The target was an mRNA interferase of the RelE/StbE family from Pseudomonadota, a bacterial toxin of the kind that halts translation by cleaving mRNA. The binder was a nanobody, numbered here sequentially along its chain rather than by an antibody scheme. Every structure and binding outcome below was computed, and none was measured.

Target sequence: MKTYELKFRKNALKEWNRLDATVRRQLSRKLMERLVEPRVESARLSDMPGCYKIKLVASGYRLIYQVIDGELVVLVIAIGKREADAAYRKAHIRLK

Starting nanobody: EVQLVESGGGLVQAGGSLRLSCVASGITISEYFMAWYRQPPGNERDWVATIAEGMAVYADSVKGRFTVSRDNAKNTLYLQMNSLEPEDTATYYCWDYWDNIWGQGTLVTVSS

Predicted complex (target, then binder):
Amino acid sequence: MKTYELKFRKNALKEWNRLDATVRRQLSRKLMERLVEPRVESARLSDMPGCYKIKLVASGYRLIYQVIDGELVVLVIAIGKREADAAYRKAHIRLK
Amino acid sequence: EVQLVESGGGLVQAGGSLRLSCVASGITISEYFMAWYRQPPGNERDWVATIAEGMAVYADSVKGRFTVSRDNAKNTLYLQMNSLEPEDTATYYCWDYWDNIWGQGTLVTVSS
Repeated sequence: MKTYELKFRKNALKEWNRLDATVRRQLSRKLMERLVEPRVESARLSDMPGCYKIKLVASGYRLIYQVIDGELVVLVIAIGKREADAAYRKAHIRLK
Repeated sequence: EVQLVESGGGLVQAGGSLRLSCVASGITISEYFMAWYRQPPGNERDWVATIAEGMAVYADSVKGRFTVSRDNAKNTLYLQMNSLEPEDTATYYCWDYWDNIWGQGTLVTVSS
């Protein structure tokens, strides 16, 4: 299996920095798993090609990332709570 | 102020081993994504490995030969390099995703 390099967009890094430590730890564990197997079909976002989500059920946070196979990169696009689809809307804006 | 200081580089024969160290100050390495990168002479920087939450992932070119570990008491990240090859010759850097901070690097030269 190919492994992927992790990168963050500047806006996503700012959102990451504002998370409390518990949420960051939980997202980190899931992100590390995705660097080995990033294309998880059940997590695919149909309206954003090449993008996938990580969700934390208890805290309500979503993380959206893009898989760039040509460079073997997982790029974190947006992080936000599921209320009002904040992370999805941010990712749509940032991918344009 | 965050600082990363790499050490442990040197000249080694092919097939040999080296352990690099990255001493961090201003951050607690166990709470962050950390990485190793390398820059071969005259080439672009290449990703080597990423570590977070007790897990590590490696670029395919080094998988099975390199191991990342850390000593939280010393706030130090390690890169154990085994079965070294001439193409591993590069300046090795540790990287802090959080603060976008590079260290000064440590040179590893692998002779045939």

The site combined the target's N-terminal loop (M1 to Y4), the following strand, and a helical surface where W16, L31, M32 and L35 lay alongside the polar N17, R24, R25, S28 and R29. In the starting model, the nanobody's framework met the loop and strand through Y37, W47, D60 and K63. CDR1 and CDR2 lay mainly against the helical surface, while CDR3 reached both strand and helices. Each trial tested a mutation against the template, the best design up to that point, which was initially the starting nanobody.

In trial 1, F33Y seemed to hurt predicted binding severely. The binder's F33, in CDR1, had rested against target L6, W16, S28, L31 and M32, a largely nonpolar patch, whereas the tyrosine variant could not be placed on the target with confidence. The added hydroxyl may have found neither room nor a partner to repay the loss of its surrounding water.

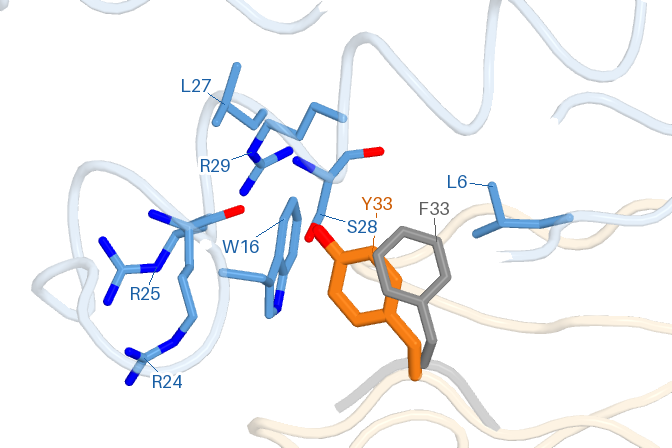
F33Y laid onto the template's pose near target L6, W16 and S28, with the old side chain gray, the new one orange and target residues blue. Only one of the repeated predictions is pictured each time, with dashes for its possible hydrogen bonds; a bond that most other predictions lack is treated as absent in the text.

With A52F applied in trial 2, predicted binding was roughly maintained. The CDR2 alanine had touched only target M32. Phenylalanine kept that contact and reached R25 and S28, while the neighbouring binder residue E53 lost its contact with S28. The position evidently had room for a ring, but the wider contact brought no clear benefit, and alanine was retained.

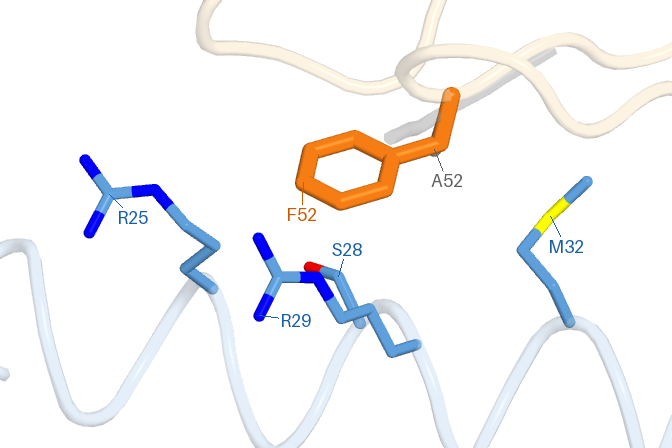
A52F beside target R25, S28, R29 and M32.

When the binder underwent T50K in trial 3, its complex was predicted to form far less readily. T50, also in CDR2, had only grazed target M32, and no reliable binding mode emerged with lysine. A long, charged side chain was probably hard to accommodate beside that nonpolar residue.

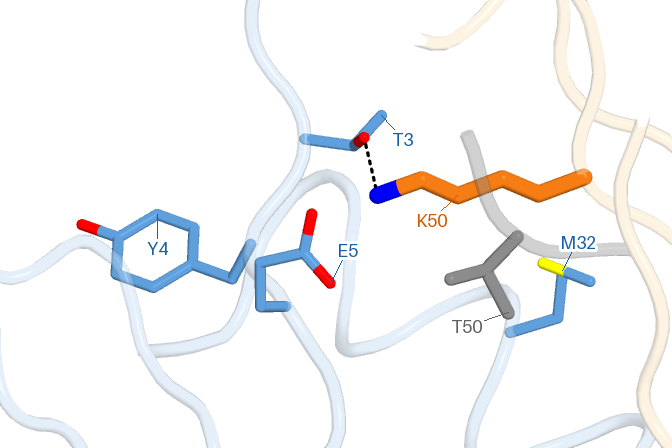
T50K with target T3, Y4, E5 and M32.

In trial 4, T50A appeared very harmful to computed binding, again leaving the nanobody's placement uncertain. Alanine is small and uncharged, so crowding and charge could not be the whole explanation at this position. Threonine's faint contact with target M32 hardly accounted for the loss, and its branched shape or hydroxyl may have supported the binder's own structure.

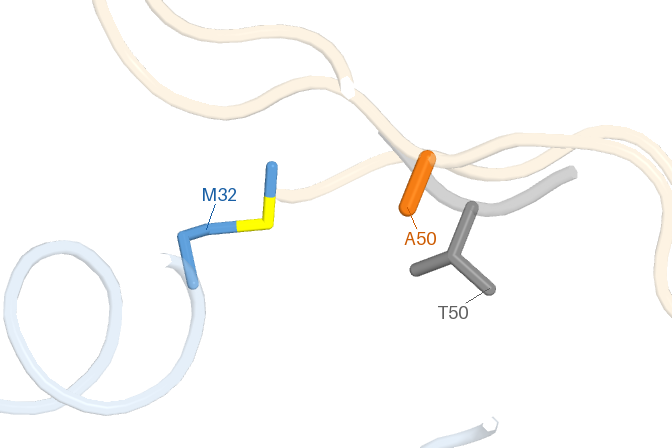
T50A next to target M32.

With M55V in trial 5, predicted binding was sharply reduced. The CDR2 methionine had lain against target R29 and M32, and the valine variant gave no dependable complex. Methionine is long and flexible enough to follow the hydrocarbon portion of an arginine, which a short side chain branched near the backbone may have been unable to do.

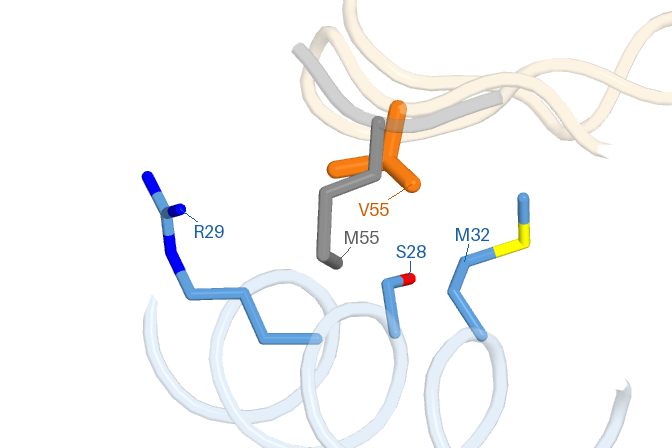
M55V near target S28, R29 and M32.

After F33R in trial 6, the complex was expected to form much less readily. The ring's packing around target L6, W16, L31 and M32 gave way to an unresolved binding mode. Arginine would have carried a positive charge into a nonpolar patch on an already basic surface, a likely reason for the result.

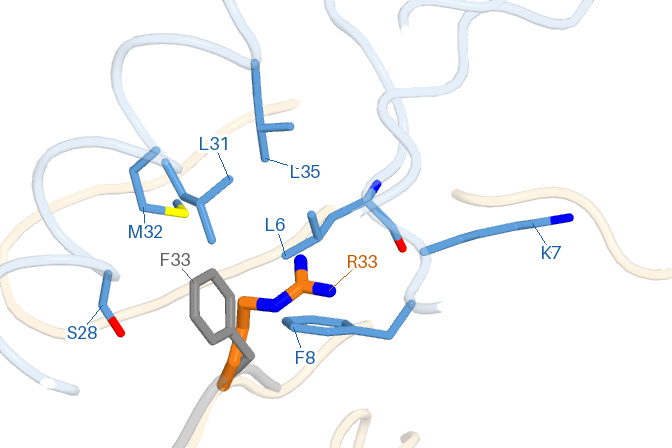
F33R laid onto the template's pose among target L6, F8, S28, L31 and M32.

In trial 7, M55I seemed to weaken modelled binding, though less than valine had. Isoleucine touched the same target residues as methionine, R29 and M32, so the contacts alone did not explain the decline. Taken together, the two substitutions suggested that extra length helped but that an unbranched, flexible chain fitted best.

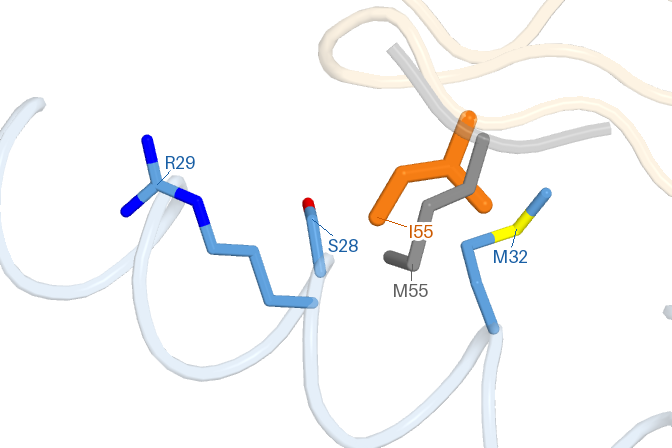
M55I against target S28, R29 and M32.

With Y97K in trial 8, predicted binding fell steeply. Y97, in CDR3, had packed against target L6 and hydrogen-bonded to its backbone, while the lysine variant had no trustworthy position on the target. Lysine can donate hydrogen bonds, but it lacks a broad ring, and its charge probably suited this nonpolar part of the strand poorly.

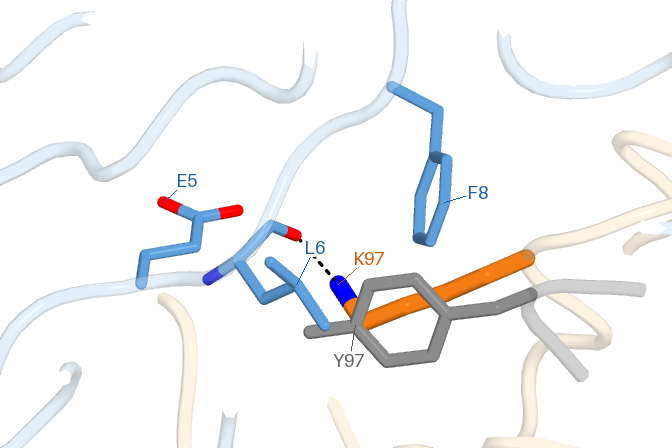
Y97K by target E5, L6 and F8.

When the binder underwent E31D in trial 9, the complex was predicted to form more readily. Neither the original CDR1 glutamate nor the aspartate made a persistent contact with the target in this comparison, leaving the gain unexplained by contacts. Shortening the side chain while keeping its charge may have altered the loop's preferred shape. The E31D design became the template.

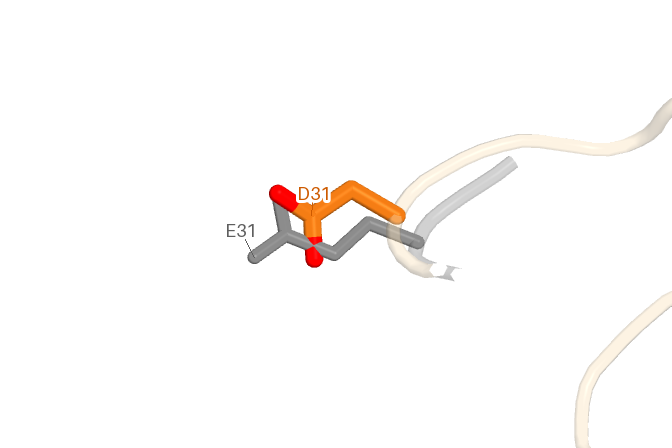
E31D, with no target residue close enough to be drawn.

In trial 10, Y97I appeared to hurt predicted binding. In the new template, the binder's Y97 packed against target F8 as well as L6 and still bonded to the L6 backbone. Isoleucine preserved only the F8 contact. Being shorter and lacking a hydroxyl, it could not reproduce tyrosine's hold on the strand, which plausibly accounted for the decline.

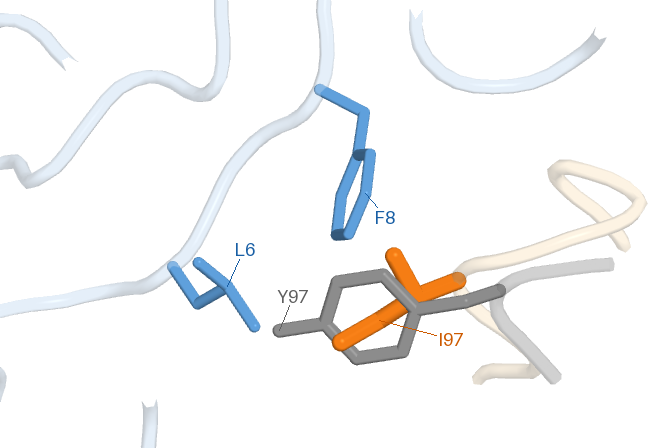
Y97I alongside target L6 and F8.

With T50E in trial 11, computed binding was greatly reduced. The binder's T50 packed against target M32 in this template, and glutamate left no well-defined complex. Since positive, negative and smaller replacements had all fared badly, the position seemed to depend on threonine's particular size and shape, perhaps partly for the structure of the nanobody itself.

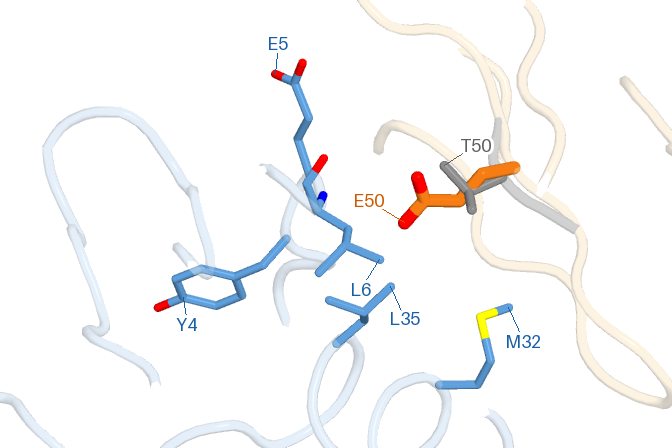
T50E laid onto the template's pose near target Y4, E5, L6, M32 and L35.

After W98F in trial 12, the complex was expected to form more readily. The CDR3 tryptophan had contacted target W16, N17 and R24. Phenylalanine packed only against N17 and formed a hydrogen bond to it through the binder's backbone. Elsewhere, binder V57 and K63 lost their contacts with target T3. The smaller ring may have let CDR3 sit more comfortably against the helix, although the shrinking set of contacts offered no clear explanation. The template now carried E31D+W98F.

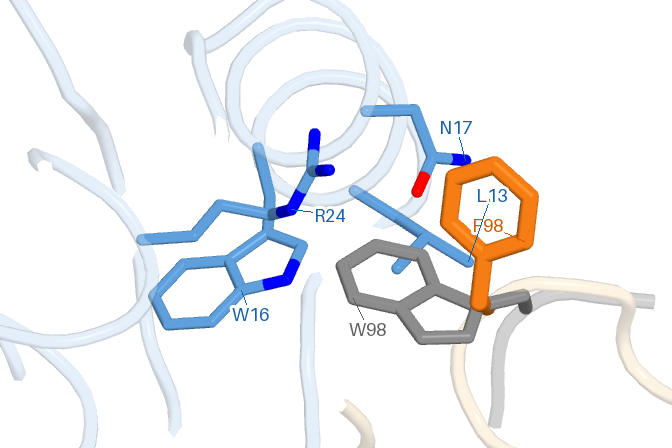
W98F with target L13, W16, N17 and R24.

In trial 13, F33E seemed very damaging to predicted binding. Phenylalanine had still occupied the patch formed by target L6, W16, S28, L31 and M32, and the glutamate variant could not be positioned reliably. Either sign of charge was thus disfavored here, which pointed to the cost of burying a charged group even with target arginines nearby.

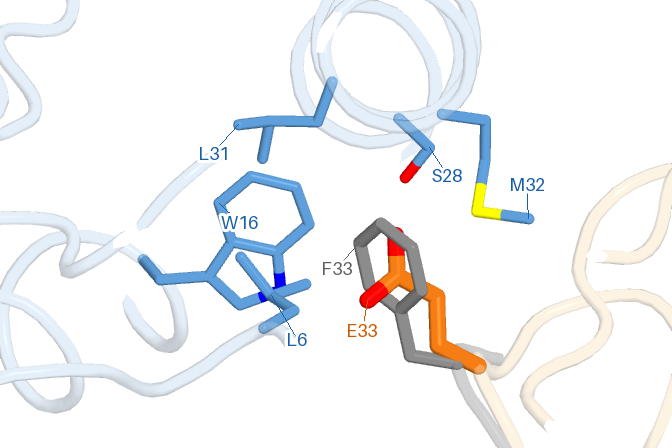
F33E laid onto the template's pose among target L6, W16, S28, L31 and M32.

With Y97I applied again in trial 14, this time on the E31D+W98F template, predicted binding was about unchanged. As before, isoleucine kept the contact with target F8 and gave up both the packing and the hydrogen bond at L6. The same losses had accompanied a decline in trial 10, so that bond was not always essential. The adjacent W98F may have changed its importance, or the difference may have reflected variability in the predictions. Tyrosine was kept.

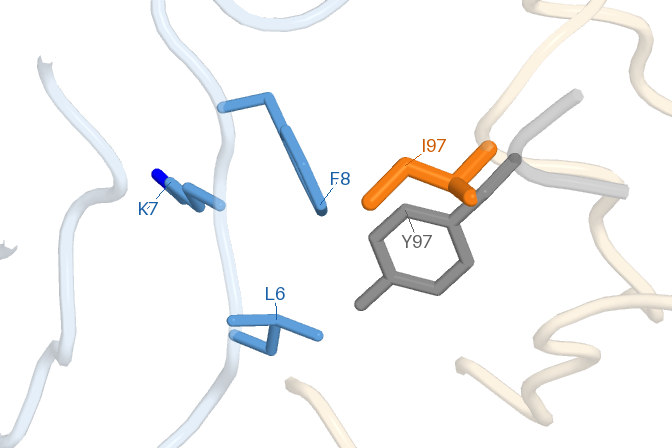
Y97I near target L6, K7 and F8.

When the binder underwent F33L in trial 15, its complex was predicted to form more readily. Leucine retained the contacts with target L6, W16, S28 and M32, and exchanged L31 for F8. In CDR2, the binder's T50 gained contact with target L35 and V57 with T3 and V36, while E53 lost S28. A smaller side chain that remained nonpolar may have allowed the surrounding surfaces to settle closer together. The template became E31D+F33L+W98F.

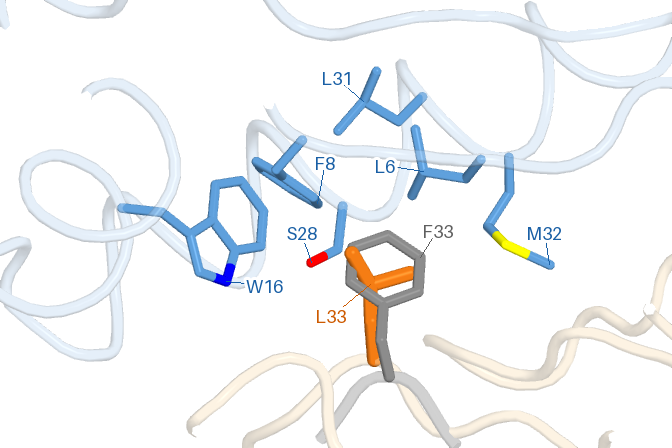
F33L among target L6, F8, W16, S28, L31 and M32.

In trial 16, L33W appeared to hurt modelled binding badly. Tryptophan kept target L6, S28 and M32, reached L31 and L35, and hydrogen-bonded to S28, but lost F8 and W16. Elsewhere, binder E53 regained target S28, K63 bonded to T3, and F98 touched F8. Against these gains, the template's salt bridge from binder D31 to target R25 disappeared, as did the packing of Y32 on R24 and of T50 on M32. The bulky ring probably shifted the nanobody away from its better fit, showing that hydrophobicity alone was insufficient at position 33.

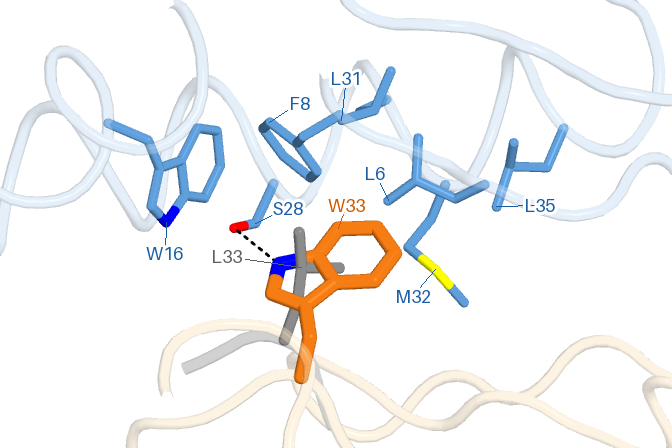
L33W with target L6, F8, W16, S28, L31, M32 and L35.

With N100S in trial 17, predicted binding was essentially maintained. Both the CDR3 asparagine and the serine merely brushed target L13. An exchange between small polar residues at the rim of the interface would be expected to matter little, and the template was left unchanged.

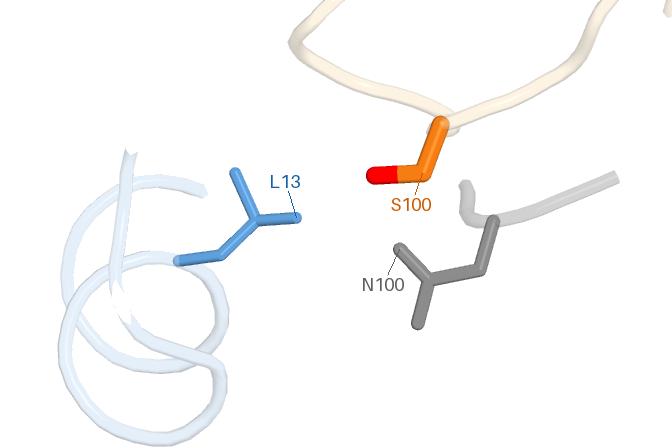
N100S beside target L13.

The best design overall was E31D+F33L+W98F, which had a confidently modelled interface and was predicted to bind far better than the starting nanobody.

Final nanobody: EVQLVESGGGLVQAGGSLRLSCVASGITISDYLMAWYRQPPGNERDWVATIAEGMAVYADSVKGRFTVSRDNAKNTLYLQMNSLEPEDTATYYCWDYFDNIWGQGTLVTVSS

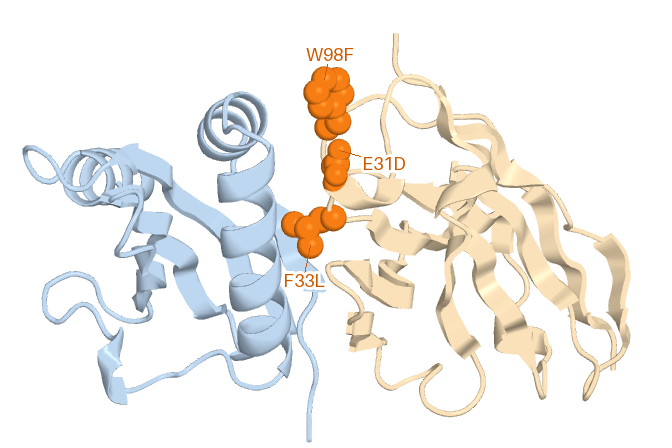
The whole final complex, with the target pale blue, the binder pale orange and the side chains that differ from the start as orange spheres.

Taken together, the predictions favored a moderately sized, nonpolar side chain at binder position 33, facing target L6, F8, W16 and M32. Leucine served best and phenylalanine was workable, whereas tyrosine, tryptophan and charged residues were strongly disfavored. Around target M32, they favored threonine at binder position 50 and a flexible methionine at 55, with every tested replacement faring worse. Position 52 accepted either alanine or phenylalanine.

In CDR3, the predictions preferred phenylalanine to tryptophan at position 98, beside target N17. Tyrosine was the safest choice at 97, where it met target L6 and F8; isoleucine was tolerated in only one background and lysine was best avoided. Position 100 accepted either small polar residue tested.

Acidic side chains had a place opposite the target's arginines. In the final model, binder D31, preferred to glutamate, paired with target R25 and bonded to R24 through its backbone, while E53 paired with R29. Binder Y37, W47, V57, Y58 and K63 held the target's N-terminal loop and strand, although they and E53 were never varied. Overall, the predictions favored a snug nonpolar centre bordered by polar contacts, and disfavored buried charge or excess bulk within it.